Shaping a nanobody against Homeodomain-only protein

The starting design is a nanobody that sets its three binding loops, the CDRs, and part of its framework against two helices of Homeodomain-only protein. Every structure here is computed, and each change in binding is a prediction, not a measurement.

Target: MSAEPASGPTEDQVEILEYNFSKTNPHPDPTALCLIAAEAGLSEEETRKWFKQRLAQWRRSEGLPSECRSVTD

Starting design: QVQLVESGGRLVQTGGSLRLSCAASGDTSSIRAVGWFRQAPGKEREFVAAINWRAGSAYYADSVAGRFTISRDNAKNTVALQMNSLKPEDTAIYYCAALAETPSGYTDVYWGQGTQVTVSS

Predicted structure:
Amino acid sequence: MSAEPASGPTEDQVEILEYNFSKTNPHPDPTALCLIAAEAGLSEEETRKWFKQRLAQWRRSEGLPSECRSVTD
Amino acid sequence: QVQLVESGGRLVQTGGSLRLSCAASGDTSSIRAVGWFRQAPGKEREFVAAINWRAGSAYYADSVAGRFTISRDNAKNTVALQMNSLKPEDTAIYYCAALAETPSGYTDVYWGQGTQVTVSS
Repeated sequence: MSAEPASGPTEDQVEILEYNFSKTNPHPDPTALCLIAAEAGLSEEETRKWFKQRLAQWRRSEGLPSECRSVTD
Repeated sequence: QVQLVESGGRLVQTGGSLRLSCAASGDTSSIRAVGWFRQAPGKEREFVAAINWRAGSAYYADSVAGRFTISRDNAKNTVALQMNSLKPEDTAIYYCAALAETPSGYTDVYWGQGTQVTVSS
């Protein structure tokens, strides 16, 4: 299958990503992202972007800021 | 739980080859992906290669593509990293890491203790 990344992850890939979002730290470190990417068949960059967007969506649904307000680092 | 033990690291000359092995034990049916990472002195740990546990498809960092090959031996629950055309820049401690389900239904990353690879000029 020729990849068409403009449309984002496939339904099967999203299922894997959603599983990991529900079952791990919502801010997976770079190591976890590389391994999740391998499981899903995505690049690390695509996987990291998906998690960032997914967390922002979750925060909006809970009435929270789209990013953490911590500025300590 | 999953335990990982790396082996095969040693001193080799530039242009040489080396095969690393990562033996997985414990609840190996819970493993979803395995990867190799490396850390040179004074640098951040970096991704080298990963393999989807079930499908066996492999993924590589640009810096090692075409030189390194990751593979899995399902019968032995081992993952190998074949390293060819080694360069001094490949000198690092190499770590095996697995993404796996915990008994409580979460997902976590399990690490080996690392194996030293030194490539002399």

Numbering runs sequentially along each chain, with no antibody scheme. The binder's Ala33, Phe37, Leu99 and Val109 gather around the target's Leu35, while its Arg32 forms a salt bridge with the target's Glu39. CDR3 also reaches the target's Tyr19, Lys23 and Thr24. Edits are always made in the binder, on the working design, meaning the best one so far.

Here A33W is predicted to lower binding sharply. Ala33, in CDR1, rests against the target's Leu35, and the tryptophan design cannot be placed reliably. A large ring probably has no room there.

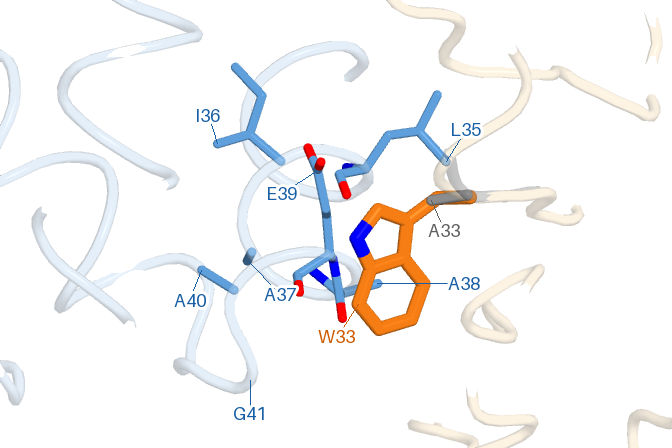
A33W laid onto the earlier design's pose near target Leu35 to Gly41, with the old side chain gray, the new one orange and target residues blue. Each close-up shows one of several predicted models, with close polar atoms joined by dashes; the description keeps to bonds found in a majority of the models.

The next design carries A33L and G35A, and its predicted binding is weaker than the working design's. Leu33 meets the target's Ala38 and Glu39 instead of Leu35, while Ala35, like the glycine, only grazes Leu35. The binder's Arg32 gains a hydrogen bond to target Asn20, but its Asn52 loses one to the Glu39 backbone. Added bulk may be shifting the fit.

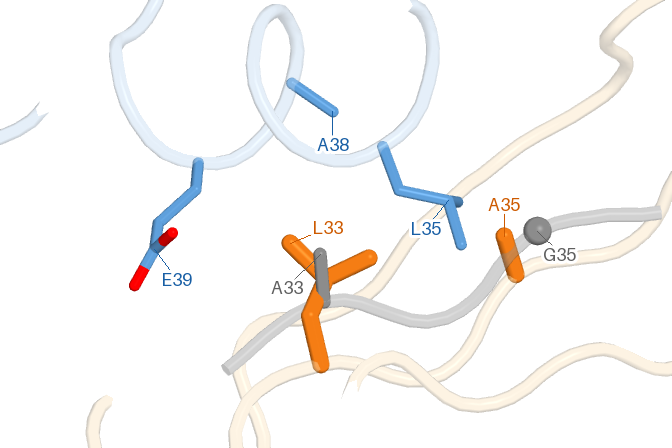
A33L and G35A with target Leu35, Ala38 and Glu39.

Relative to the working design, N52Q, L99V and G105S greatly weaken the modelled association. Asn52, in CDR2, supplies that backbone bond to Glu39; Leu99, in CDR3, covers the target's Leu35 and Ile36; Gly105 only skims its Lys23. No dependable structure emerges, so we cannot divide the blame.

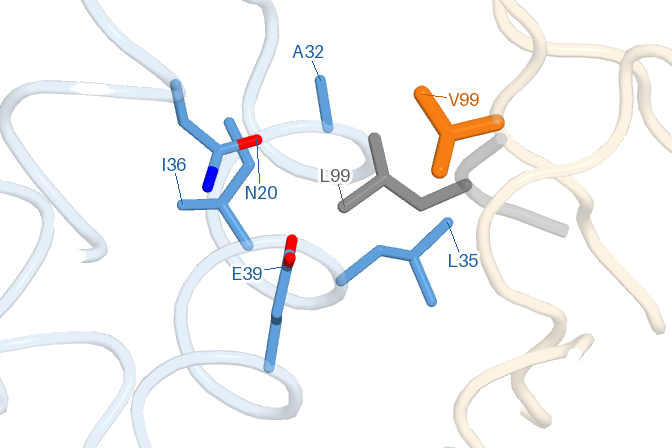
L99V with target Asn20, Ala32, Leu35, Ile36 and Glu39.

When introduced together, R32S, L99I and Y106S impair predicted binding. Ile99 keeps both of leucine's partners. Ser32 trades the salt bridge for a hydrogen bond to Glu39 and no longer reaches the target's Tyr19, while Ser106 gives up most of the tyrosine's contact with Lys23. The smaller serines may leave too much surface uncovered.

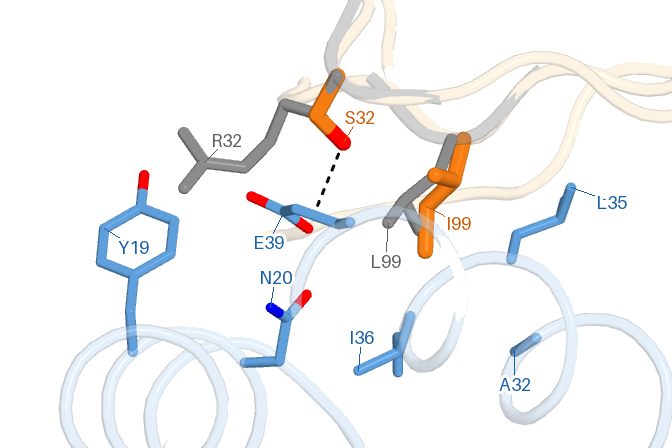
L99I and R32S with target Tyr19, Asn20, Leu35, Ile36 and Glu39.

Per the model, binding after A50G, L99Y and G105S moves neither up nor down. Tyr99 still covers Leu35 and Ile36 and adds a hydrogen bond to the target's Asn20, while positions 50 and 105 remain marginal. Position 99 evidently can hold a ring, at least in this company, but the working design stays as it is.

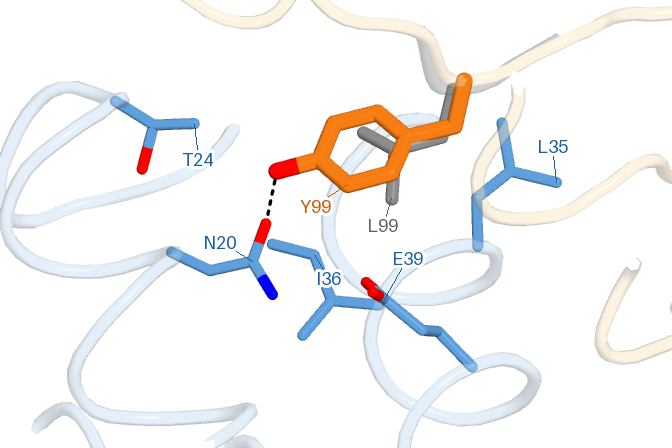
L99Y with target Asn20, Leu35 and Ile36.

What R32K, T107D and V109S produce is weaker predicted binding. Thr107, in CDR3, makes backbone hydrogen bonds to the target's Lys23 and Thr24, and Val109 lies against its Ala32 and Leu35. The new arrangement is uncertain. Lysine keeps arginine's charge, but serine would be a poor substitute for valine on a nonpolar patch.

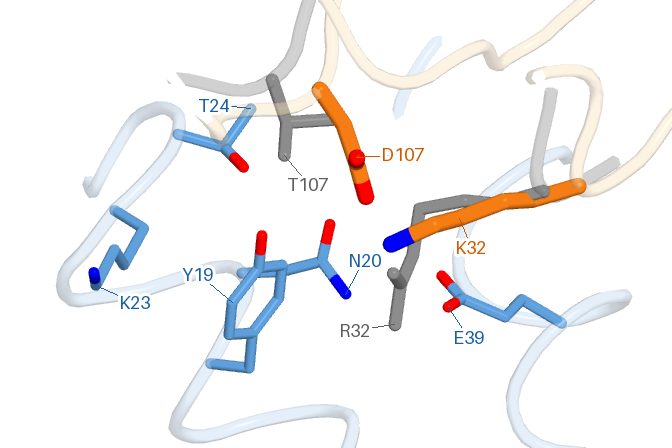
T107D and R32K with target Tyr19, Lys23, Thr24 and Glu39.

Here R32F, A33V and V109E lower computed binding, again without a trustworthy structure. Phenylalanine cannot replace the salt bridge to Glu39, valine may crowd the alanine's site, and glutamate would bring a charge to the Leu35 patch. Any of these could contribute.

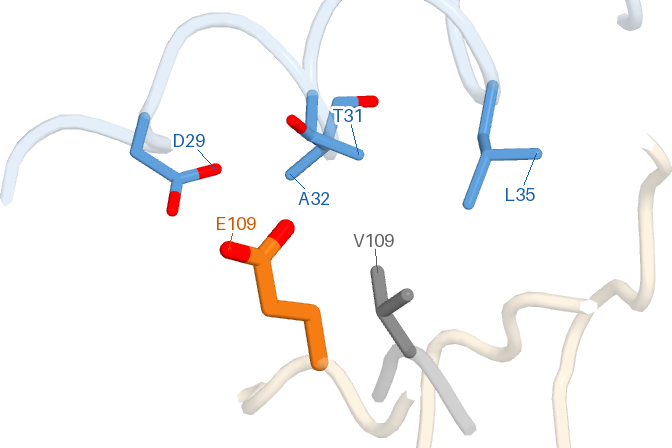
V109E with target Asp29, Thr31, Ala32 and Leu35.

In the design with R32D and Y106R, predicted binding is on par with the working design's. Asp32 puts a negative charge beside the target's Glu39, which ought to be unfavorable. Meanwhile Arg106, in CDR3, exchanges the tyrosine's Lys23 contact for a hydrogen bond to the Thr24 backbone, and the backbone of the binder's Gly105 bonds to Lys23. Gains and losses may cancel, and the salt bridge seems dispensable. Neither edit is kept.

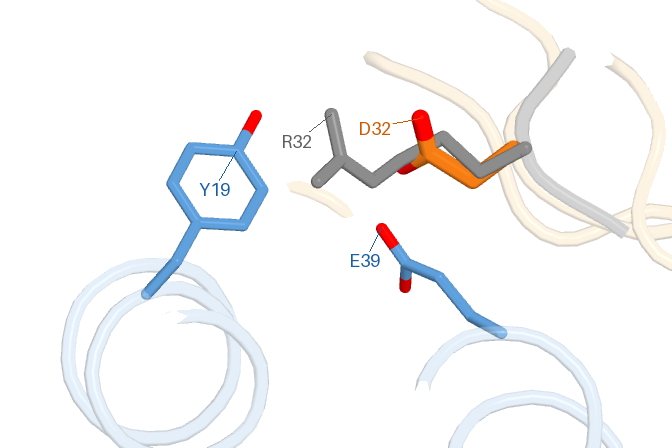
R32D with target Tyr19 and Glu39.

Relative to the working design, L99T weakens the predicted association. Threonine still touches the target's Leu35 but loses Ile36. Since this edit stands alone, it suggests that a short, partly polar side chain serves this hydrophobic pair less well than leucine.

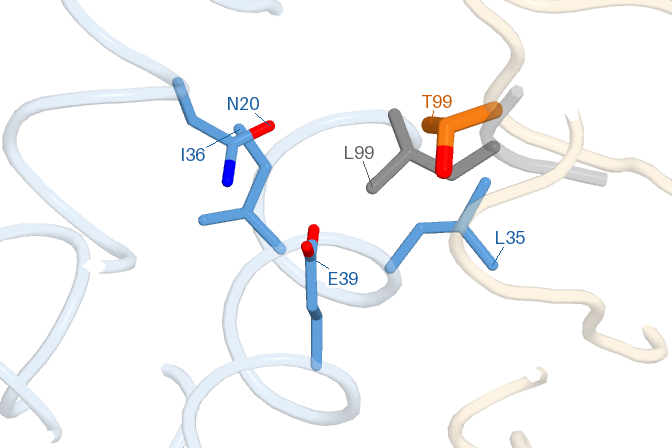
L99T with target Asn20, Leu35, Ile36 and Glu39.

Introduced into CDR3, A97Q and G105N impair modelled binding. Ala97 only brushes Leu35, whereas Gln97 lies against it and hydrogen-bonds to the target's Thr31. Asn105 stays peripheral. The binder's Val109, however, loses Leu35, so the new polar contact may come at the price of a hydrophobic one.

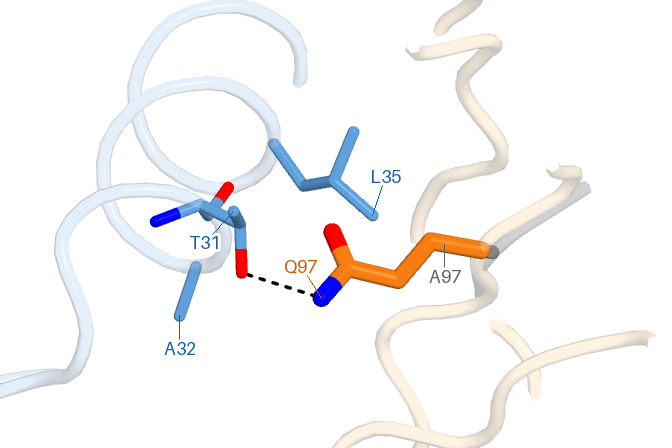
A97Q with target Thr31, Ala32 and Leu35.

Per the model, E101A, Y106R and D108E leave binding about level. Ala101 forfeits the glutamate's hydrogen bond to the target's Tyr19, and position 108 has no lasting partner either way. Arg106 lies along Lys23 and Thr24 and bonds to the Thr24 backbone. Elsewhere, Gly105 gains a backbone bond to Tyr19 and Thr107 loses its backbone pairing with Lys23. This reshuffle is not carried forward.

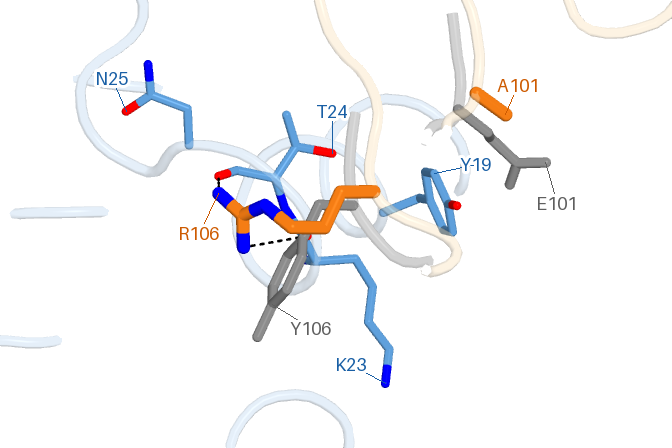
Y106R and E101A with target Tyr19, Lys23, Thr24 and Asn25.

What R32H and Y106R produce is tighter predicted binding, and both edits enter the working design. His32 keeps arginine's contacts with Tyr19 and Glu39, with a hydrogen bond in place of the salt bridge. Arg106 only grazes Lys23 here. The compact, polar histidine ring may suit its site better, but the contacts do not clearly explain the gain, and neither edit is tested alone.

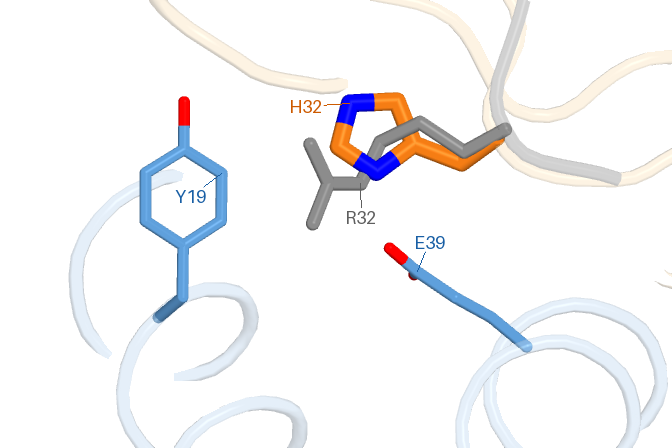
R32H with target Tyr19 and Glu39.

Here S57F and V109I lower predicted binding. Position 57, in CDR2, has no steady partner before or after. Ile109 meets the same target residues as valine, now Thr31, Ala32 and Leu35, yet the binder's Ala33 loses Leu35 and its Thr107 loses packing with Lys23. The extra carbon may nudge the surfaces apart.

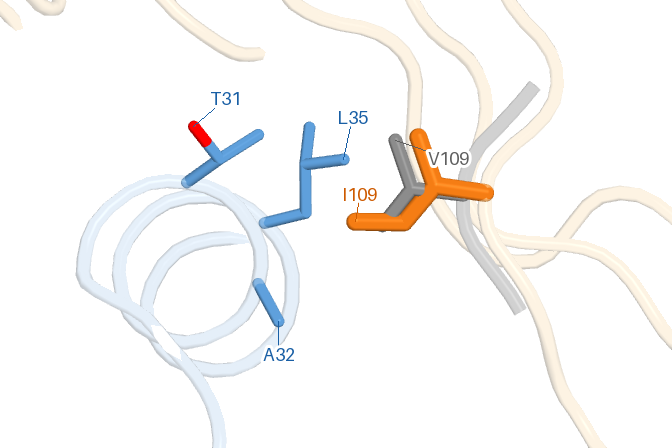
V109I with target Thr31, Ala32 and Leu35.

For the design with R54N, S57F and T107L, predicted binding is stronger than the working design's, and all three edits are kept. Neither CDR2 position, 54 or 57, engages the target steadily. Leu107 gives up the bond to Thr24 but preserves the backbone pairing with Lys23 and spreads across Tyr19, Asn20 and Lys23. Gly105 also gains a backbone bond to Lys23. Leucine against an aromatic ring and lysine's hydrocarbon stem is the likeliest explanation, though it is not isolated.

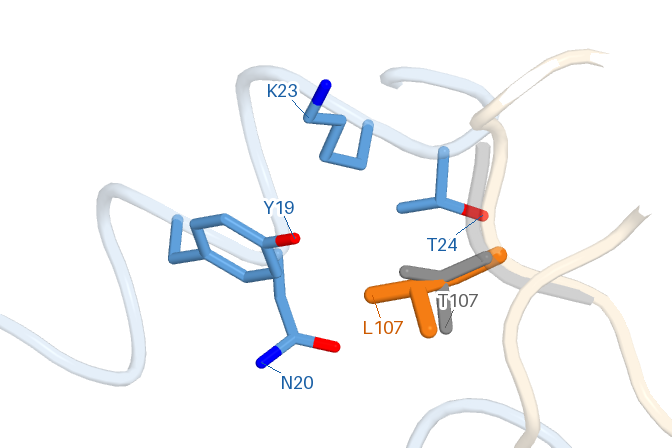
T107L with target Tyr19, Asn20, Lys23 and Thr24.

Relative to the working design, A33G and L107P greatly weaken the computed association. Gly33 has no side chain to offer Leu35. Pro107 touches Lys23 and Thr24 but loses Tyr19, Asn20 and the backbone pairing, and Gly105 loses its bond too. Proline lacks a backbone NH and restricts the loop's shape, either of which could disrupt this site.

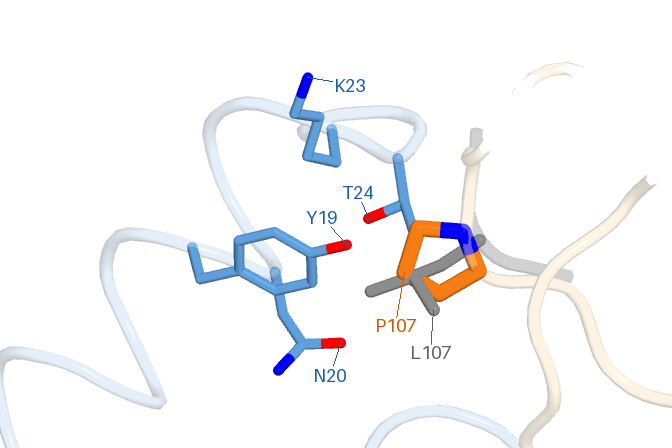
L107P with target Tyr19, Asn20, Lys23 and Thr24.

When introduced into this binder, Y59R improves predicted binding, and it is kept. Tyr59, in CDR2, rests on the target's Ala38 and Gly41. Arg59 lies along Ala37, Ala38 and Ser43 and hydrogen-bonds to the backbone of Leu42. This lone edit earns the credit, probably because arginine's long stem covers the helix while its tip reaches the following loop.

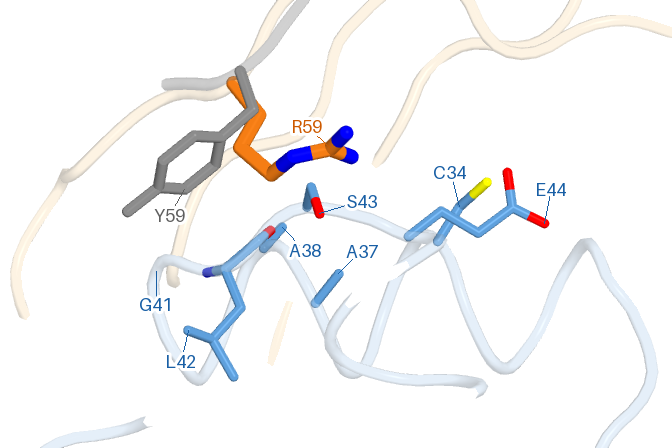
Y59R with target Ala37, Ala38, Gly41, Leu42 and Ser43.

The best design overall therefore carries R32H, R54N, S57F, Y59R, Y106R and T107L. It is predicted to bind far better than the start, with moderate confidence in its modelled interface.

Final design: QVQLVESGGRLVQTGGSLRLSCAASGDTSSIHAVGWFRQAPGKEREFVAAINWNAGFARYADSVAGRFTISRDNAKNTVALQMNSLKPEDTAIYYCAALAETPSGRLDVYWGQGTQVTVSS

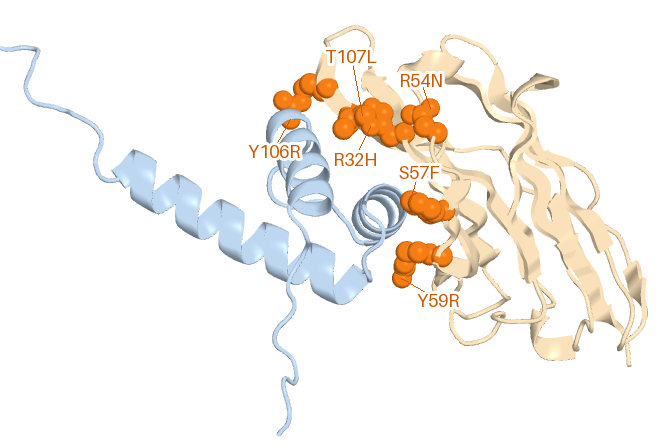
The whole final complex, target pale blue and binder pale orange, with side chains that differ from the start as orange spheres.

The predictions favor a close, nonpolar fit around the target's Thr31, Cys34, Leu35 and Ile36. The binder's Phe37, Phe47 and Trp111, never varied, provide the framework's share. Alongside them, keep alanine at 33, valine at 109 and leucine at 99, where tyrosine also seems tolerated. Around this core, the favored design has histidine at 32 to meet Tyr19 and Glu39, asparagine at 52 and arginine at 59 to bond to the target's backbone, and leucine at 107 to cover Tyr19 and Lys23 with its backbone pairing intact. Arginine at 106 is compatible, though its own contribution is unclear.

The predictions argue most directly against tryptophan at 33 and threonine at 99. On less certain evidence from combined edits, they also discourage other size changes at 33, glutamine at 97, proline at 107, and polar or larger side chains at 109.